Side-chain replacements in a minibinder against phosphoribosylanthranilate isomerase

An exposed β-strand poses a double chemical problem: its backbone needs hydrogen-bond partners in the correct register, while the nonpolar side chains around it need cover from water. The site considered here, on a bacterial phosphoribosylanthranilate isomerase, combines such a strand with a neighbouring helix and partly charged loops. The binder has 84 residues.

Target sequence: MKVCGITNEEDIKICIQAGVDALGFVVEYPIDVPWNINRTFAKKLLYLVPPFITTVLVAGGENRNIVNLVKFLRPDCVLCFNRY

Starting binder sequence: SEFYMAVTVEDGQLTIVFHRSREDAERVAEENAEAVAEAWAAMSDEEREAFYEQRRELAAELLGSAEGVREPPEPNFPVSVEAQ

Folding the sequences together gives this model.
Amino acid sequence: MKVCGITNEEDIKICIQAGVDALGFVVEYPIDVPWNINRTFAKKLLYLVPPFITTVLVAGGENRNIVNLVKFLRPDCVLCFNRY
Amino acid sequence: SEFYMAVTVEDGQLTIVFHRSREDAERVAEENAEAVAEAWAAMSDEEREAFYEQRRELAAELLGSAEGVREPPEPNFPVSVEAQ
């Protein structure tokens, strides 16, 4: 089971208890979506994810921005959305 | 960091995935092979060129080289997973 759009600590705790395999974070996405979070807050949330749960960065826009987010957050997995 | 690259389909769109786990990247490639082939076949020439360029650029930054990255896939290409 995979859950995306994580925006807070309580949802992480609920998902861990539910036995999810992966948690997705939409970070500084160029399209304005309600679950979009900044990279500093995303890093705080990622530290709460146990090592047996896959962390997924959902990123888009310019490739340089995606690369910079990966270097900052160091997720287990990156989904790269590049909308032309 | 070390990643393995795969391709999937998200929201009907061909999407590049980087995964730290080779096993997980191979699973993504295998599980999505038919969806990827279908999405590629439906893409315009312009969309295919943009995808190819994005893939090459991201591979150079996240894998450390674009030299193993294949040209745009043929209609029935397998999704590849490679680390440099």

All structures and binding outcomes here are computed, and none is measured. In the starting model, the binder's second strand pairs with the target strand through backbone hydrogen bonds from binder I16 to target C80 and from binder F18 to target V78. The binder's second helix lies against target N63, V67 and V70. Every replacement is in the binder, and each variant is compared with the baseline, the best design up to that point.

1. Carrying I16W, the modelled complex appears less stable than the baseline. The tryptophan keeps this strand position's backbone hydrogen bond to target C80 but adds no side-chain contact. Binder T15 gains contact with target L79 and C80, while binder F18 loses its packing against target V78. The bulky ring may disturb the neighbouring fit without burying useful surface of its own.

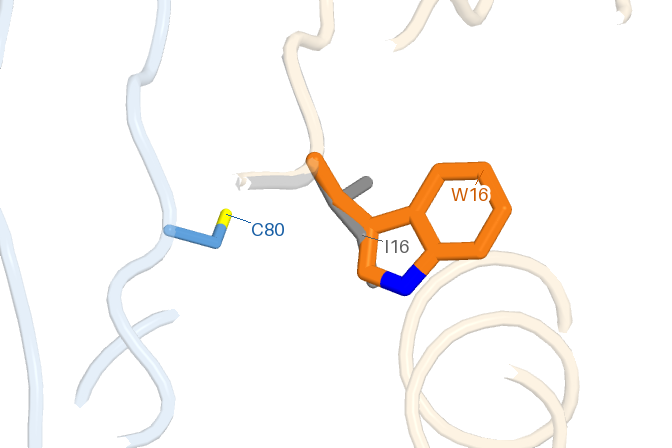
Binder replacement I16W beside target C80, with the old side chain in gray, the new one in orange and the target in blue. Dashes in these pictures mark polar contacts in a single prediction; the text goes by what most predictions agree on, which may be fewer bonds.

2. Scoring F3I, Q13M, H19N and L62M together suggests much poorer binding. In the baseline, binder F3 and L62 cover target V67, V70 and V78 between them, binder Q13 hydrogen-bonds to target R83, and binder H19 rests on target C77. Methionine cannot reproduce the amide's hydrogen bonding, and isoleucine offers less surface than phenylalanine. The variant has no reliable placement, however, so its contacts cannot identify a cause.

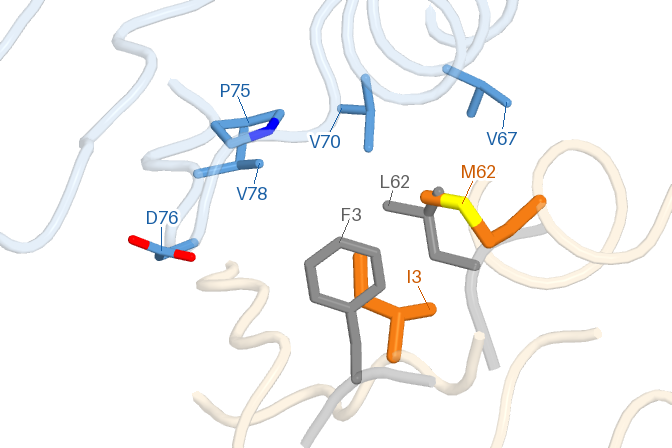
Binder replacements L62M and F3I with target V67, V70, P75, D76 and V78.

3. Taken as a whole, the I16F, V17I, E57Y and L62S variant is predicted to bind far less tightly than the baseline. Its position on the target is uncertain. Serine removes most of the nonpolar side chain that meets target V67 and V70, and tyrosine displaces the carboxylate that hydrogen-bonds to target N63. The strand also becomes bulkier opposite target L79 and C80. Any of these changes could contribute.

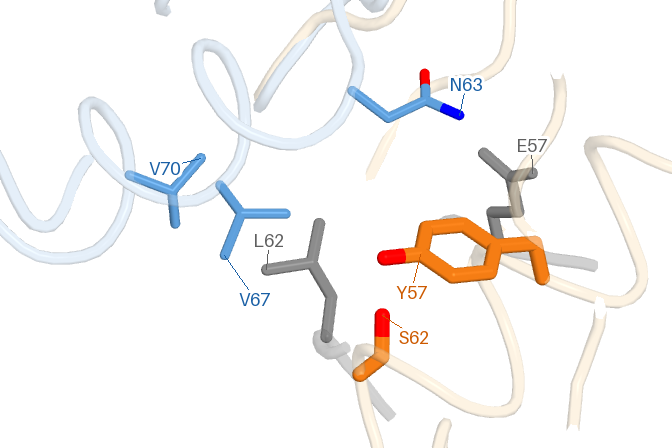
Binder replacements L62S and E57Y, laid onto the baseline pose, with target N63, V67 and V70.

4. With E10Y, D11Y, L58K and L62Y, the computed complex appears much less stable, and no dependable binding arrangement emerges. Binder E10 originally lies against target F81, and binder D11 forms a salt bridge with target R83 that tyrosine cannot make. On the helix, a charge and a large ring replace the leucines covering target N63, C80, V67 and V70. These changes plausibly spoil the fit, but their effects cannot be separated.

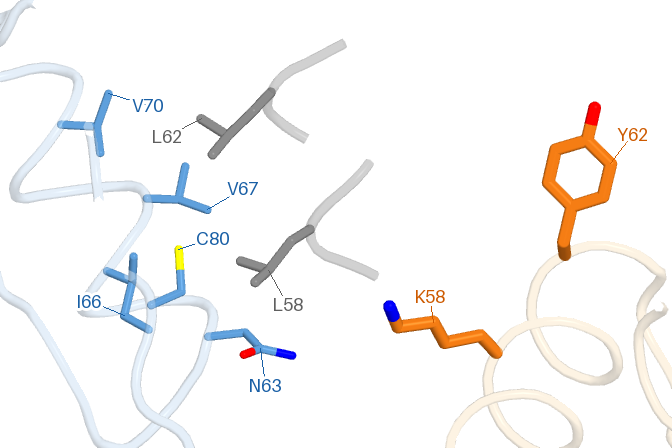
Binder replacements L58K and L62Y, laid onto the baseline pose, with target N63, I66, V67, V70 and C80.

5. Evaluating R55M gives a prediction of better binding, and this variant becomes the baseline. Neither arginine nor methionine at this position in the second helix touches the target consistently. Binder T15 gains contact with target L79, but it also does so in variant 1, so the contacts do not explain the result. An uncharged side chain may help the binder's own packing.

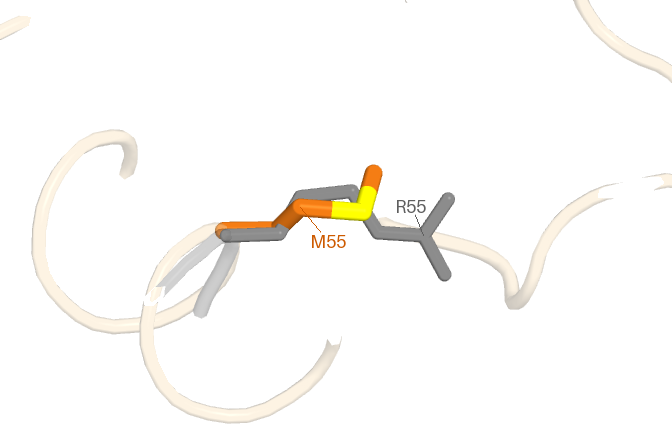
Binder replacement R55M, with no target residue near enough to draw.

6. The F3Y and A39V variant is expected to bind about as tightly as the baseline, and is not retained. Binder Y3 keeps the contact with target V70 and trades packing on target V78 for a hydrogen bond to the backbone of target P75. Position 39, in the binder's first helix, has no lasting target contact, and binder T15 loses target L79. Gains and losses may roughly cancel.

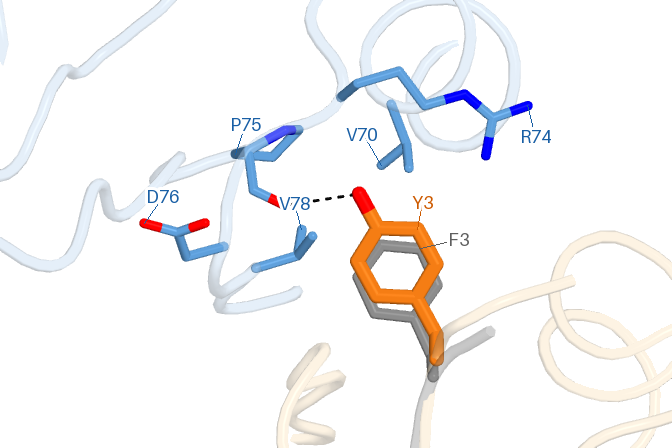
Binder replacement F3Y with target V70, R74, P75, D76 and V78.

7. Carrying F3A, I16Y, F18Y and E57Q, the predicted complex appears far less stable and has no trustworthy pose. Alanine removes the ring that covers target V70 and V78. Both strand-pairing positions become tyrosine, adding a polar hydroxyl to the ring that lies on target V78 and C80. Glutamine could still hydrogen-bond to target N63, but lacks the charge for the baseline's salt bridge from binder E57 to target R83. Which change matters most is unresolved.

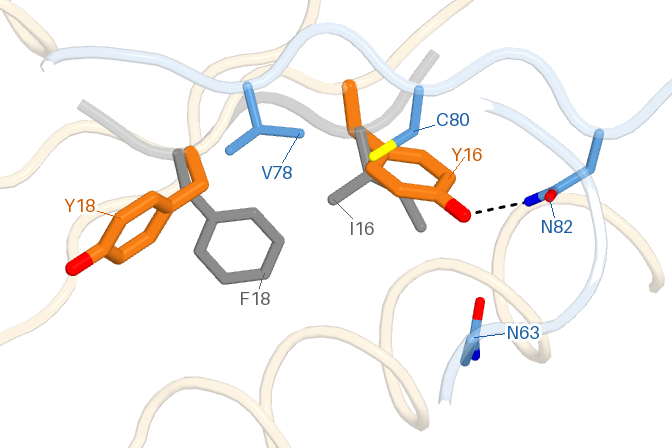
Binder replacements F18Y and I16Y with target N63, V78, C80 and N82.

8. Scoring F3Y, T15V, F77G and S80F suggests improved binding, and all four pass into the baseline. Binder Y3 again touches target V70 and hydrogen-bonds to the backbone of target P75. Binder V15 covers target L79, C80 and F81 as threonine does, but a methyl in place of the hydroxyl plausibly suits this nonpolar surface better. Binder positions 77 and 80 make no steady target contact. No replacement is isolated, so the gain belongs to the set.

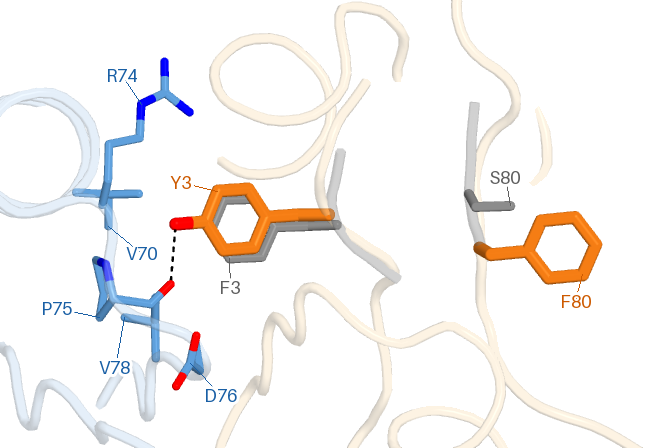
Binder replacements F3Y and S80F, with target V70, R74, P75, D76 and V78.

9. Taken alone, the A42S variant is predicted to bind about as tightly as the baseline, which stays unchanged. Neither side chain at this position in the first helix engages the target consistently, so the added hydroxyl appears to have little bearing on the interface.

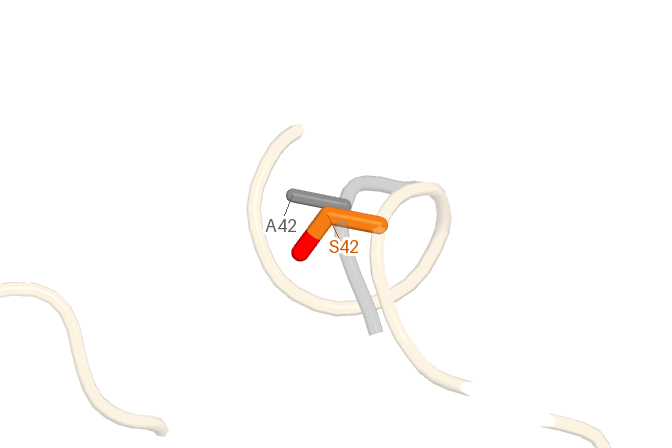
Binder replacement A42S, with no target residue within drawing range.

10. With F18M, Q54T, L58K and E61L, the modelled complex appears much less stable. Binder M18 keeps its pairing and packing with target V78 but loses target C80. The shorter T54 gives up a hydrogen bond to target N63, while K58 gains one and loses target I66. Binder L61 touches target N63 as well as V67. Elsewhere, binder Q13 gains a hydrogen bond to target R83, but binder E57 loses its salt bridge and binder R20 its bond to target P75. The new contacts seem a poor exchange for the lost nonpolar cover.

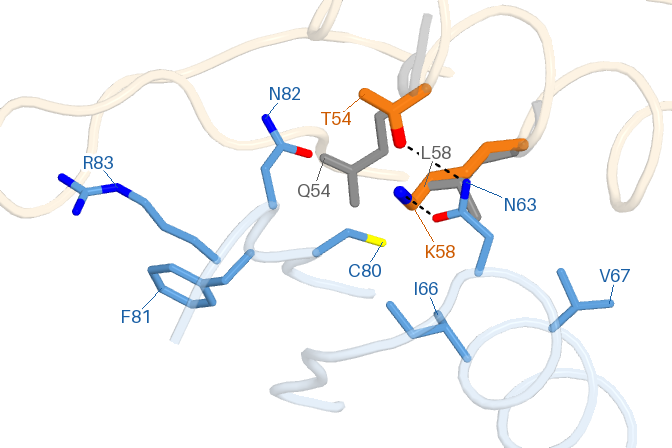
Binder replacements L58K and Q54T with target N63, I66, V67 and C80 through R83.

11. Evaluating Y3K, Q54L, E57N and L62I points to much poorer predicted binding. Binder K3 loses the tyrosine's contacts. Binder L54 packs against target N63, I66 and C80 without glutamine's hydrogen bond, and N57 only grazes the target helix. Binder I62 meets target V70 and K71 but leaves V67. The binder shifts, reaching target K2 through E10 while losing the backbone bond from I16 to target C80 and the packing of E10 and V15 on target F81. Weakened strand pairing may outweigh the new contacts.

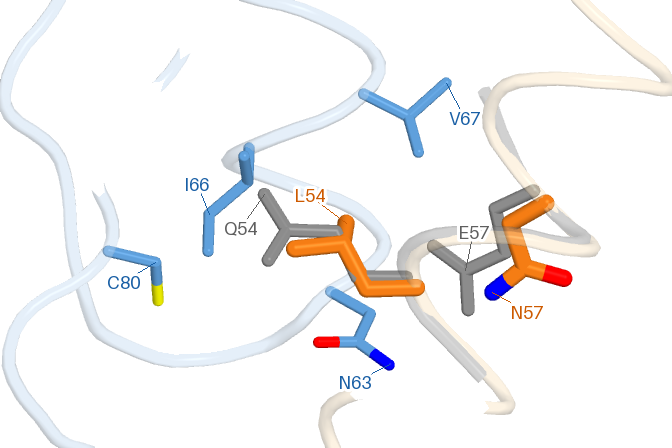
Binder replacements Q54L and E57N, with the old binder laid onto the new pose, beside target N63, I66, V67 and C80.

12. The Y3R, V15G, I16L and H19L variant is expected to bind less tightly than the baseline. Binder R3 still bonds to the backbone of target P75 but leaves V70, and binder G15 has no side chain to cover target L79, C80 and F81. Binder L16 preserves its backbone bond, while L19 keeps target C77 but loses the hydrogen bond to target D76. Binder R20 gains a salt bridge to target D76 but loses backbone bonds to it and to target R74, and binder V17 leaves target L79. The strand probably sits less snugly.

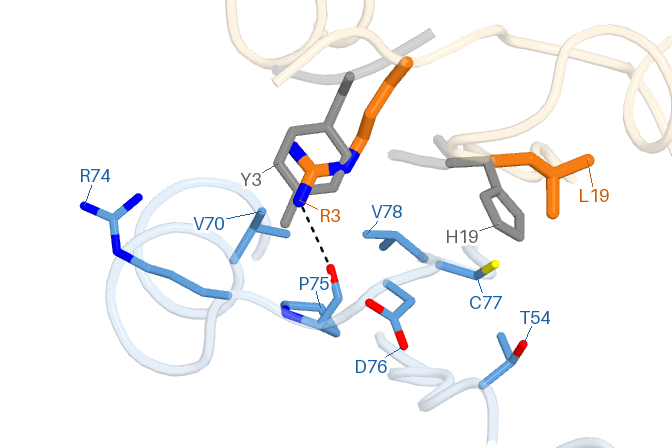
Binder replacements Y3R and H19L with target T54, V70 and R74 through V78.

13. Carrying V15L and I16W, the computed complex appears far less stable. The contacts do not account for this: binder L15 still covers target L79, C80 and F81, and binder W16 keeps its backbone bond while adding packing on target C80 and N82. Tryptophan is also unfavourable alone in variant 1. Crowding is one possibility, and the loss of two β-branched residues, which favour a strand conformation, is another.

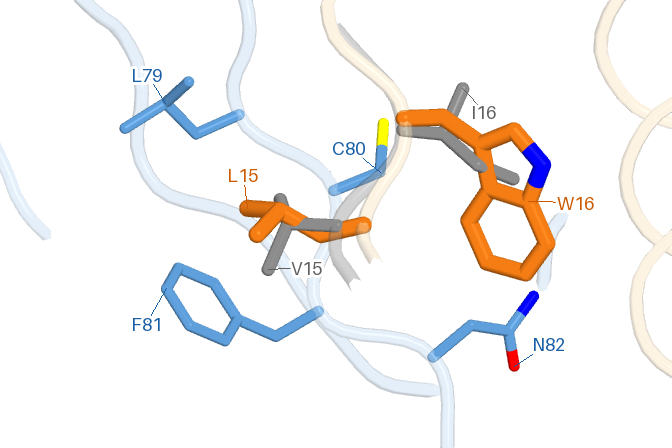
Binder replacements I16W and V15L with target L79, C80, F81 and N82.

14. Scoring I16A, V17H, R20K and L58M suggests much poorer binding. Binder A16 keeps its backbone bond to target C80, and the more polar H17 remains on target L79. Binder K20 still bonds to the backbone of target R74 and D76, but no longer to P75. Binder M58 exchanges target C80 for V67, and binder E57 loses its salt bridge. Several modest losses may add up, although the contacts only partly explain so large a decline.

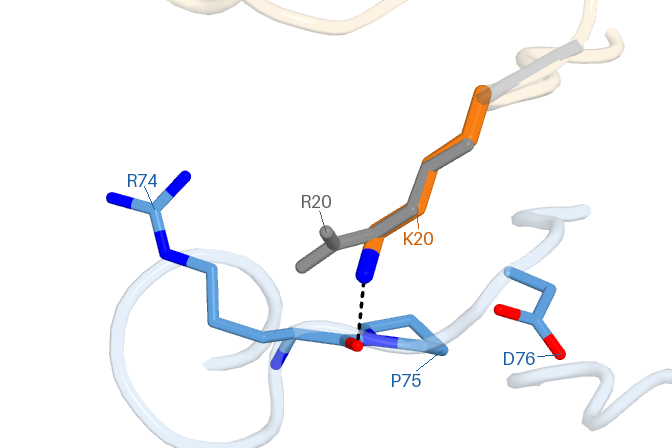
Binder replacement R20K with target R74, P75 and D76.

15. Taken together, Y3N and L62K are predicted to bind the target far less tightly, and the variant cannot be placed with confidence. Both original side chains cover target V70, with L62 also reaching target V67 and Y3 bonding to target P75. A short amide and a charged amine are probably poor partners for this valine patch, though neither is tested separately.

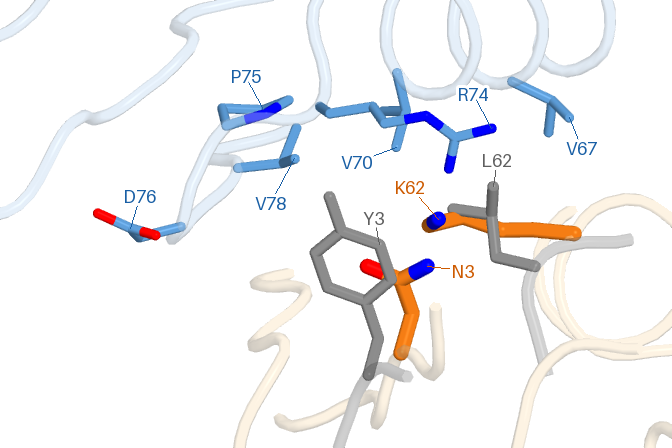
Binder replacements L62K and Y3N with target V67, V70, R74, P75, D76 and V78.

16. With A39V and P73G, the modelled complex appears more stable, and both enter the baseline. Neither the helix position nor the loop position makes steady target contact, and binder E57 loses its salt bridge to target R83, so the contacts do not explain the gain. A39V also occurs in the neutral variant 6. Glycine may relax the loop, but its effect is not isolated.

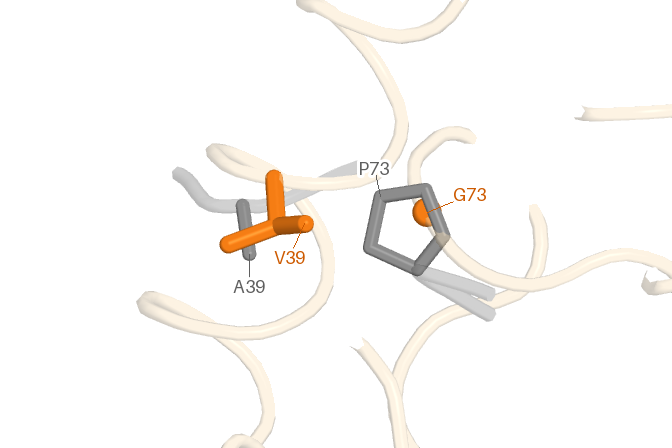
Binder replacements A39V and P73G, with no target residue close enough to show.

Variant 16 is the best design overall, with a confidently modelled interface and far better predicted binding than the start. It carries F3Y, T15V, A39V, R55M, P73G, F77G and S80F, of which only the first two contact the target steadily.

Final binder sequence: SEYYMAVTVEDGQLVIVFHRSREDAERVAEENAEAVAEVWAAMSDEEREAFYEQMRELAAELLGSAEGVREPGEPNGPVFVEAQ

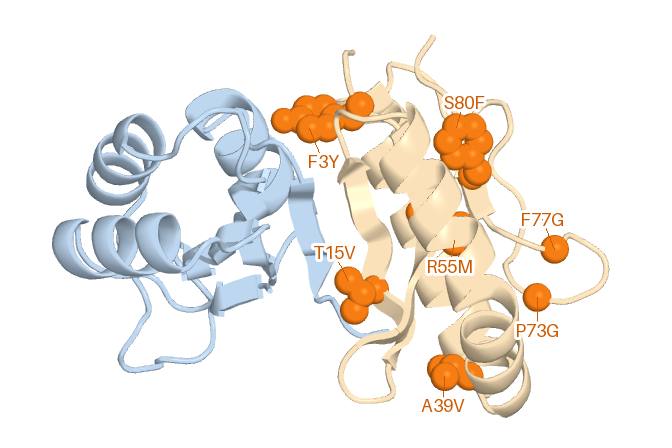
The final complex, with the target in pale blue, the binder in pale orange and the side chains that differ from the start as orange spheres.

For this target, the predictions favour a paired strand flanked by nonpolar cover. Binder I16 and F18 supply the backbone bonds to target C80 and V78, and the F18 ring packs on both. Compact, β-branched side chains at binder positions 15 to 17 appear to suit the strand, with the valines covering target L79 to F81. Binder H19 and R20 secure its end by hydrogen-bonding to the target backbone from R74 to D76.

Around the target helix, the models favour an aromatic residue at binder position 3 and leucines at 58 and 62, which together cover target V67, V70 and C80. Polar side chains long enough to reach target N63 suit binder positions 54 and 57, whereas a salt bridge to target R83 appears dispensable.

The predictions disfavour tryptophan at binder position 16, and sets of replacements that strip side-chain cover from the strand or put charge in place of the nonpolar residues at 3, 58 and 62. Every variant altering binder L62 fares far worse, though always alongside other changes. Most of these preferences are therefore inferences from combinations. With the central contacts preserved, the models also favour some changes away from the interface, as R55M shows.